# Mutations at a nanobody interface with an Mth938-like protein

The target was an Mth938-like domain-containing protein from Chromatiaceae: MKFSEILDPKALRIEAYDADHFRISGQVFAHAVLLLPPAEVQPWRSGPASTITGADLEPLFNARPQVILIGTGANHCMPPPSLMAAATERGIGIEWMRTGAACRTYNLLASEGRRVATGLLLEHD

The starting binder was a nanobody (VHH): QVQLVESGGGLVQPGGSLRLSCAASGFISRLRGMAWFRQAPGKEREGVSWLRLSTGATTYVDSVKDRFTISRHNANNTVYLQMNMLKPEDTAIYYCAAAESSIVRFNKEIYDYWGQGTQVTVSS

Folding the sequences together gives this model.
Amino acid sequence: MKFSEILDPKALRIEAYDADHFRISGQVFAHAVLLLPPAEVQPWRSGPASTITGADLEPLFNARPQVILIGTGANHCMPPPSLMAAATERGIGIEWMRTGAACRTYNLLASEGRRVATGLLLEHD
Amino acid sequence: QVQLVESGGGLVQPGGSLRLSCAASGFISRLRGMAWFRQAPGKEREGVSWLRLSTGATTYVDSVKDRFTISRHNANNTVYLQMNMLKPEDTAIYYCAAAESSIVRFNKEIYDYWGQGTQVTVSS
């Protein structure tokens, strides 16, 4: 194991999530968050997933990840075609899913050493 | 929101065949991948095969390659696992799983929905 692959020791980990908060690398956040490579957590935005705009995605694009995950809260939200096109123009994969699925997918990709960025809405929003 | 129902398990002699079915119902438009897992007594649940719904791409664990085939029926979102040349070590509870992420792996943590399982017993 020590001789086959070296994982990034500074990678974020989503340790717990529920309707009201996230626990990320030992810290608690009671709002929507951005997780930006290599290990930055920022406040994101307010409102339901249906109101996400291109401006809301700018920090994710600027991080130049291989893939973006959008956690849409507790409910499914159809990705707007214009936002999908914006990701395609930049050569960045983008995936829209409910927040719980996004958290699990983020942890998986981060554990594989992938350069991943995510925006996560709380499930109660 | 999504229910998965497995069927087709049972008792079979070594060398025999079974076909498992997994019917997905409910809010299935969000699904991007489906898989079969199995759990033998005293062991962790392990991946067997998976299918990416958008492309039809399939993957198998080495121990079942060339004996098992995952496929789907396009009209009803039913996924099948054809199991041929069954061995006693294939004895397990088989679970259907589905993921909203198109980034699917054999890691069980990625799967959002699970069936209750169907017993496959290969008699020895």

The target site comprised a strand bearing E95, W96 and M97, the loop residue R98, and a helix presenting R104, T105, L108 and L109. The nanobody approached it mainly through CDR3. Residues are numbered sequentially along each chain, not by an antibody scheme.

All structures and outcomes were computed by prediction, and none was measured in a laboratory. Each candidate was made from and compared with the baseline, the best design up to that point.

## Candidate 1: F27L, S102D and I103L

In the binder's CDR3, S102 hydrogen-bonded to target E95, and I103 lay against E95, T105 and L109. F27 in CDR1 had no stable contact. The triple mutant ranked far worse and was discarded, with no reliable binding mode predicted. An aspartate beside E95 may have been repelled, although no mutation was isolated.

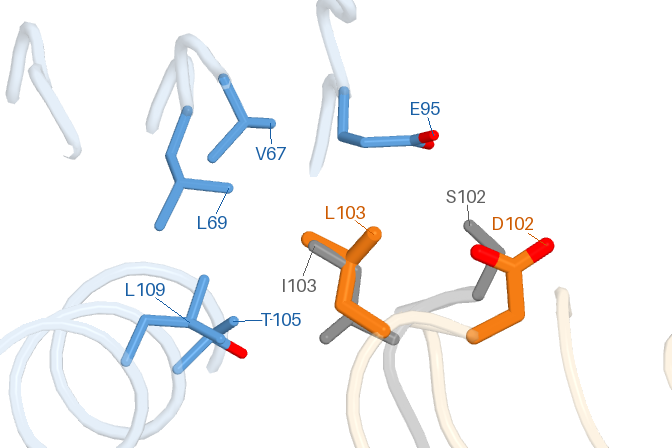
Binder mutations I103L and S102D near target E95, T105 and L109, with old side chains gray, new ones orange and target residues blue. The close-ups each come from a single predicted structure, whose polar contacts are dashed; a bond that most other predictions lack is treated as absent in the text.

## Candidate 2: R30I and R105P

Binder R30, in CDR1, rested against the similarly charged target R98. Binder R105, in CDR3, touched L108 and formed a salt bridge with E112, close to the positive R114. Replacing both arginines gave a candidate that ranked far worse, and the baseline stood. The complex could not be modelled with confidence, so contacts did not reveal which mutation was responsible.

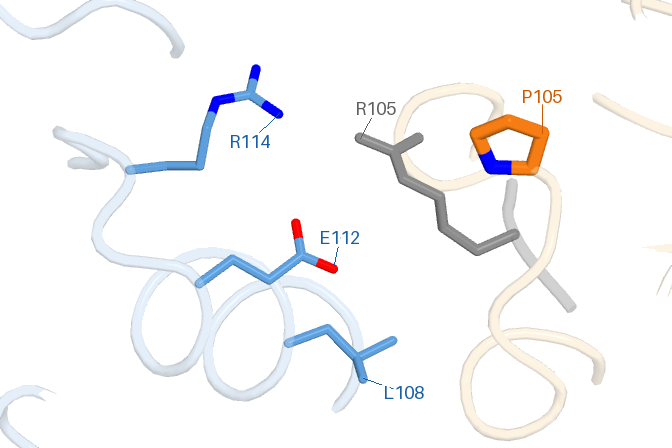
Binder R105P beside target L108, E112 and R114.

## Candidate 3: R30M and I103Y

These mutations removed the binder's positive charge beside target R98 and enlarged the residue facing E95, T105 and L109. The candidate ranked better and became the baseline. M30 settled against the target loop residue H76, while Y103 kept the isoleucine's contacts and also reached V67.

Elsewhere, binder R32 gained a hydrogen bond to the target's W96 backbone, S101 gained one to E95, and E100 met A101, while R105 lost its contacts. Reduced repulsion and fuller packing by the ring could both have contributed.

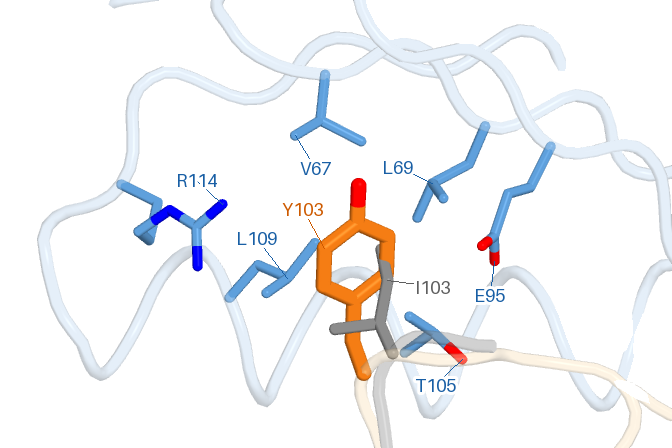
Binder I103Y among target V67, E95, T105 and L109.

## Candidate 4: V104P

Binder V104, in CDR3, only grazed target L108. With proline there, the design ranked worse and was set aside. P104 made no lasting contact, and binder S101 lost its hydrogen bond to target E95. Proline restricts the backbone and may have strained this stretch of the loop.

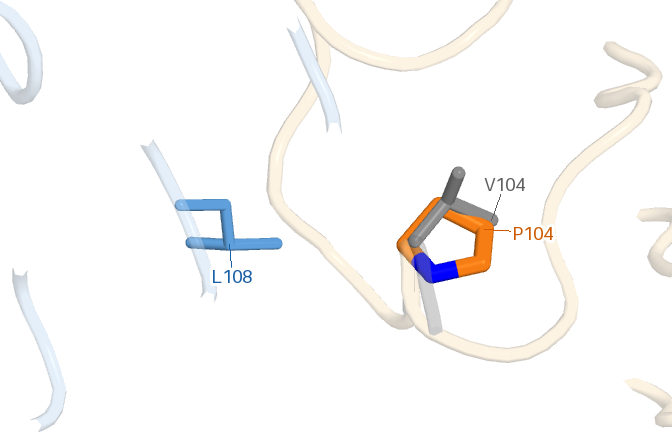
Binder V104P next to target L108.

## Candidate 5: F27H and Y103H

In the baseline, binder F27 touched target H76, and Y103 covered V67, E95, T105 and L109. Histidine at both positions ranked worse, and neither was kept. H27 left H76, H103 no longer reached E95, and the hydrogen bonds from binder R32 to W96 and S101 to E95 disappeared. The smaller, more polar ring at 103 may have supported the loop less well.

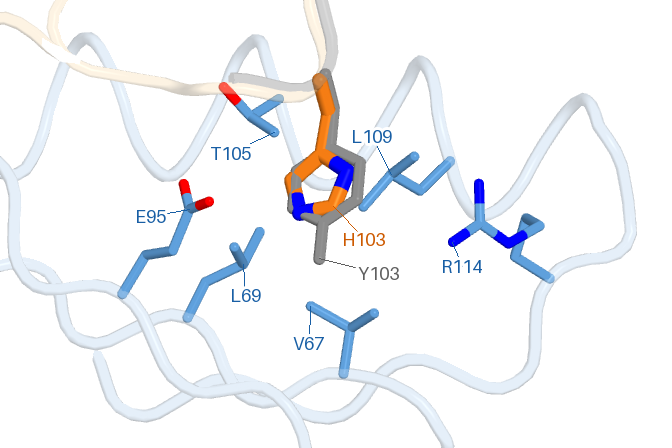
Binder Y103H with target V67, E95, T105 and L109.

## Candidate 6: R32N, S101R and S102K

All three original residues engaged the target strand. Binder R32, in CDR1, touched E95 and bonded to the W96 backbone. Both serines hydrogen-bonded to E95, and S101 also contacted M97 and T105. The candidate ranked far worse and was dropped, with no dependable placement on the target. Although positive charges might seem suited to E95, long side chains probably could not fit where the serines had sat.

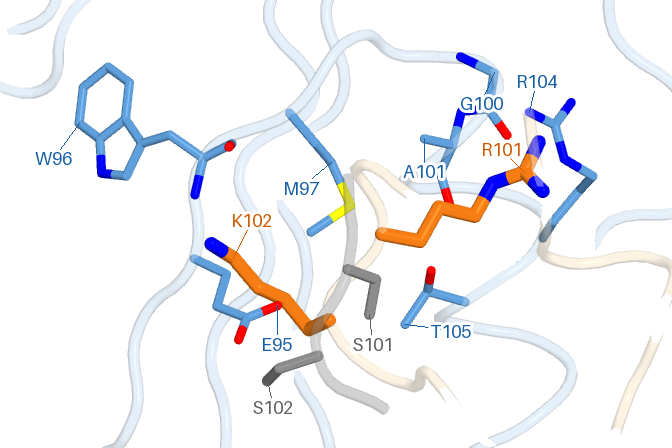
Binder S102K and S101R, overlaid on the baseline pose, near target E95, M97 and T105.

## Candidate 7: N107A and Y113F

Within CDR3, binder N107 leaned on target L108, and Y113 hydrogen-bonded to R98. Trimming their polar groups produced a design that ranked better, and both mutations were carried forward. A107 retained L108, whereas F113 scarcely reached R98. Binder E100 gained contact with M97, but the R32 bond to W96 was lost, as were the contacts of Y103 with T105 and I110 with L108. Alanine may suit the nonpolar leucine, but these mixed changes did not clearly explain the gain.

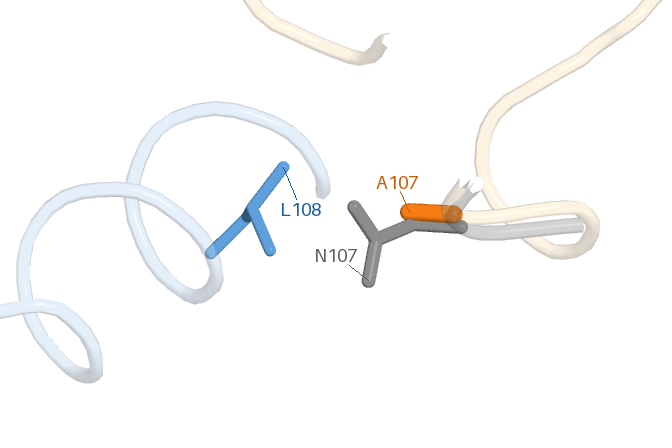
Binder N107A facing target L108.

## Candidate 8: V104G

Binder V104 now brushed target T105 and L108. Removing its side chain ranked better, making this the new baseline. G104 itself hardly touched L108, but binder R32 regained its contacts with E95 and the W96 backbone, and Y103 returned to T105, while I110 lost R104. Together with the proline result, this suggested that backbone freedom mattered more here than side-chain packing.

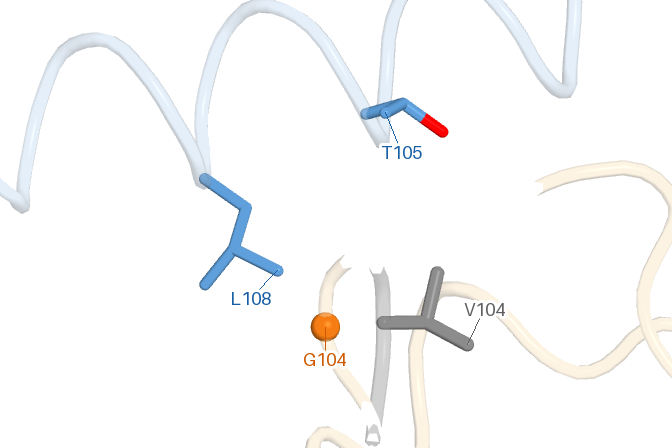
Binder V104G beside target T105 and L108.

## Candidate 9: F27L and M30R

Binder F27 and M30 both lay against target H76. Their joint replacement ranked far worse and was not retained. L27 had no persistent contact, while R30 touched H76 but again brought a positive charge near target R98. Repulsion was a plausible cause, though a contribution from F27L could not be excluded.

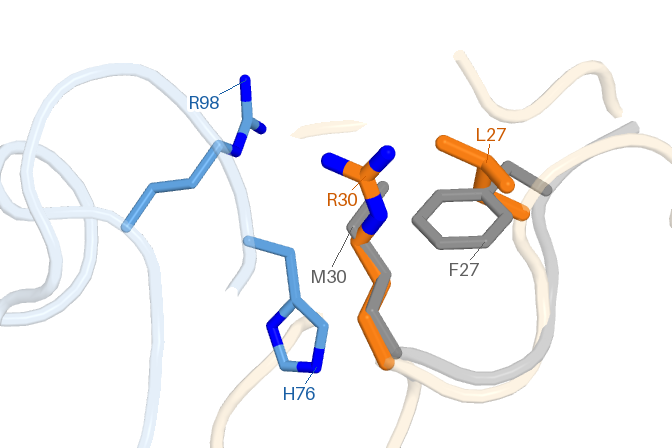
Binder M30R and F27L near target H76 and R98.

## Candidate 10: R32W, Y103V and A107L

Binder R32 contacted target E95 and W96, Y103 spanned V67, E95, T105 and L109, and A107 touched L108. This combination ranked far worse, leaving the baseline unchanged. No trustworthy complex emerged. Valine may have been too short to replace tyrosine, and either enlarged residue may have crowded the interface.

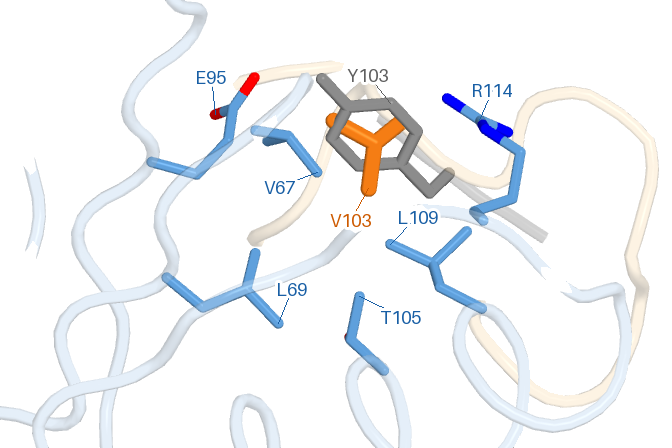
Binder Y103V among target V67, E95, T105 and L109.

## Candidate 11: R32F

Here binder R32, which lay along target E95 and bonded to the W96 backbone, was mutated alone. The result ranked far worse, so arginine stayed. F32 made no stable contact with the target. A rigid aromatic ring may have been unable to fit against this part of the strand.

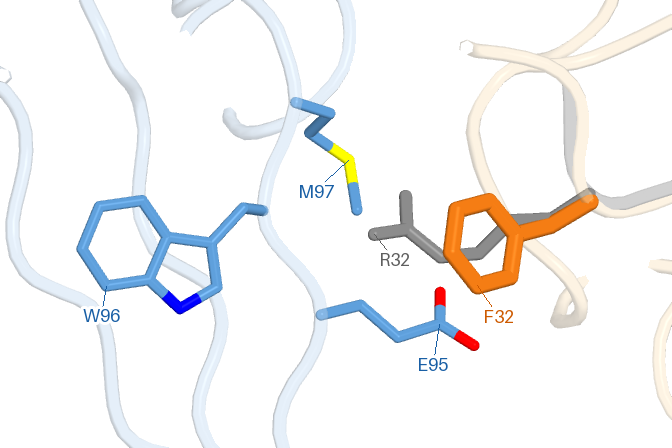
Binder R32F alongside target E95, W96 and M97.

## Candidate 12: R32Y, E100W and E109Y

Besides R32 at the target strand, two binder glutamates in CDR3 were replaced. E100 touched M97 and A101 and held R98 through a salt bridge and a hydrogen bond to its backbone. E109 bonded to R104 through its own backbone. Ranking far worse, the candidate was rejected, and its position on the target was uncertain. Losing the E100 charge pair and placing another ring at 32 were both likely liabilities.

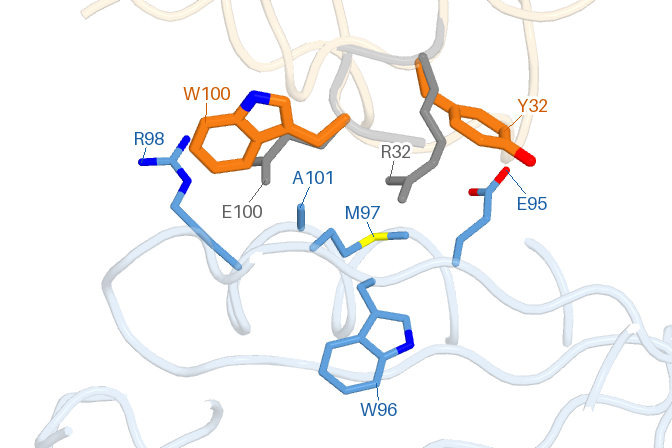
Binder E100W and R32Y, superimposed on the baseline pose, with target E95, W96, M97 and R98.

## Candidate 13: F27H

Binder F27 rested on target H76. With histidine in its place, the design ranked about the same, and the baseline was kept. H27 did not maintain the contact, which therefore appeared dispensable. This pointed to Y103H as the likelier problem in candidate 5, although the baselines differed.

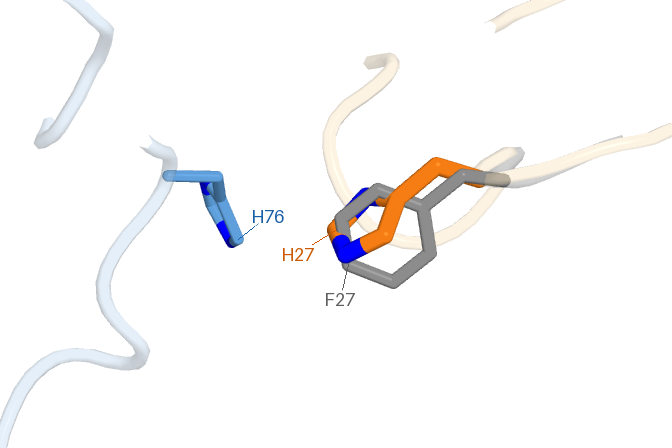
Binder F27H next to target H76.

## Candidate 14: M30Q and D112W

Binder M30 touched target H76, while D112 in CDR3 formed salt bridges with R98 and R104. The pair of mutations ranked far worse and went no further. Q30 still met H76, and W112 lay against target G100 and R104, but the salt bridges were gone. Binder E100 also lost its packing with M97 and R98 and its bond to the R98 backbone. Added bulk probably could not replace a negative charge between the arginines.

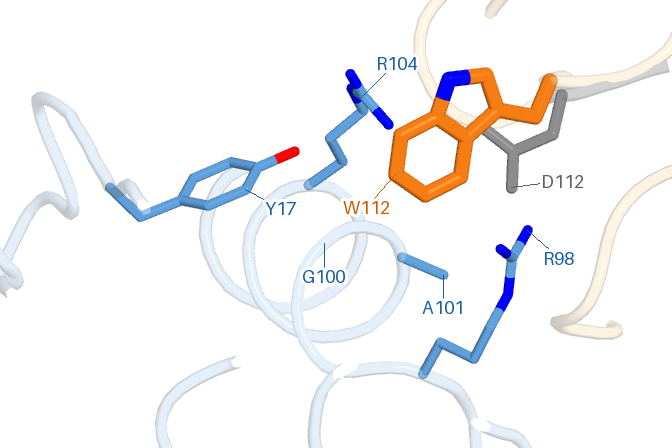
Binder D112W near target R98, G100 and R104.

## Candidate 15: S101Q and Y103I

Binder S101 hydrogen-bonded to target E95 and touched M97 and T105, while Y103 bridged strand and helix. The candidate ranked far worse, and both mutations were discarded. Q101 kept only M97, I103 kept only E95 and L109, and binder R32 disengaged from the strand. Glutamine seemed too long to reproduce the serine's bond, and isoleucine too small to cover the tyrosine's patch.

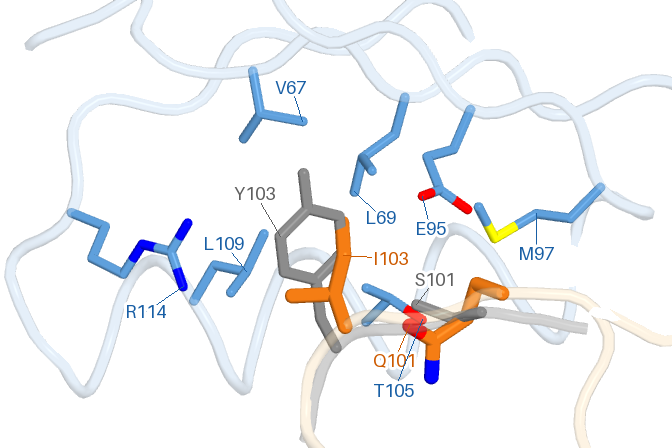
Binder Y103I and S101Q with target V67, E95, M97, T105 and L109.

## Candidate 16: R32L, T55D and R105P

Binder R32 contacted target E95 and the W96 backbone, whereas neither T55 in CDR2 nor R105 had a stable partner. This candidate ranked better, and all three mutations were kept. L32 stayed against E95 without the hydrogen bond, D55 and P105 made no lasting contact, and binder S101 lost its packing with T105.

The contacts did not explain the improvement or single out a mutation. They did suggest that the W96 bond was optional, so F32 had more likely suffered from its shape. Proline at 105, also present in candidate 2, was tolerated in this setting, where the arginine had already left the target.

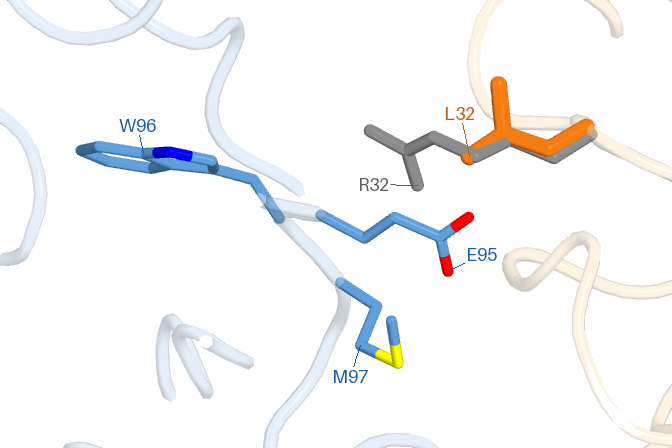
Binder R32L alongside target E95, W96 and M97.

## The final design and the target's preferences

Candidate 16 was the best overall and ranked far better than the start. It carried R30M, R32L, T55D, I103Y, V104G, R105P, N107A and Y113F, and its interface was predicted with confidence.

Its sequence was: QVQLVESGGGLVQPGGSLRLSCAASGFISMLLGMAWFRQAPGKEREGVSWLRLSDGATTYVDSVKDRFTISRHNANNTVYLQMNMLKPEDTAIYYCAAAESSYGPFAKEIYDFWGQGTQVTVSS

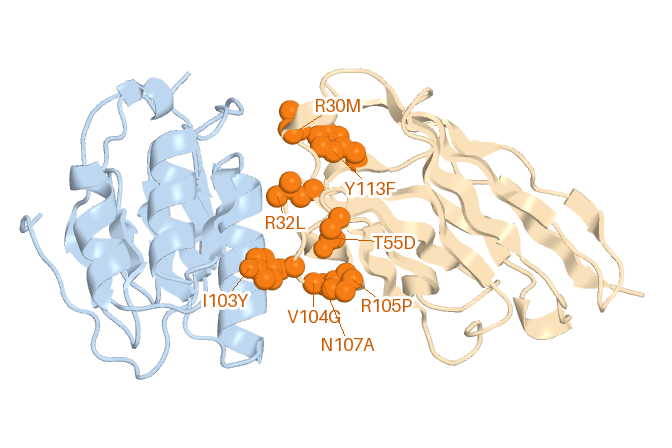
The whole final complex, with the target pale blue, the binder pale orange and side chains that differ from the start as orange spheres.

The predictions favored an interface carried by CDR3. Acidic binder residues paired with the target's arginines, E100 with R98 and D112 with both R98 and R104. Small serines at 101 and 102 hydrogen-bonded to target E95, and a large aromatic residue, Y103, covered V67, E95, L109 and R114. Along the target helix, nonpolar binder residues A107 and I110 met L108, and the E109 backbone bonded to R104. Flexible glycine was preferred at 104. In CDR1, the favored design placed uncharged M30 against target H76 and aliphatic L32 against E95.

The clearest things to avoid, each tested alone, were proline at binder position 104 and phenylalanine at 32. Less directly, the predictions for combined mutations disfavored a positive charge at 30, long or charged side chains at 101 and 102, smaller residues at 103, and bulky aromatics in place of the acids at 100 and 112.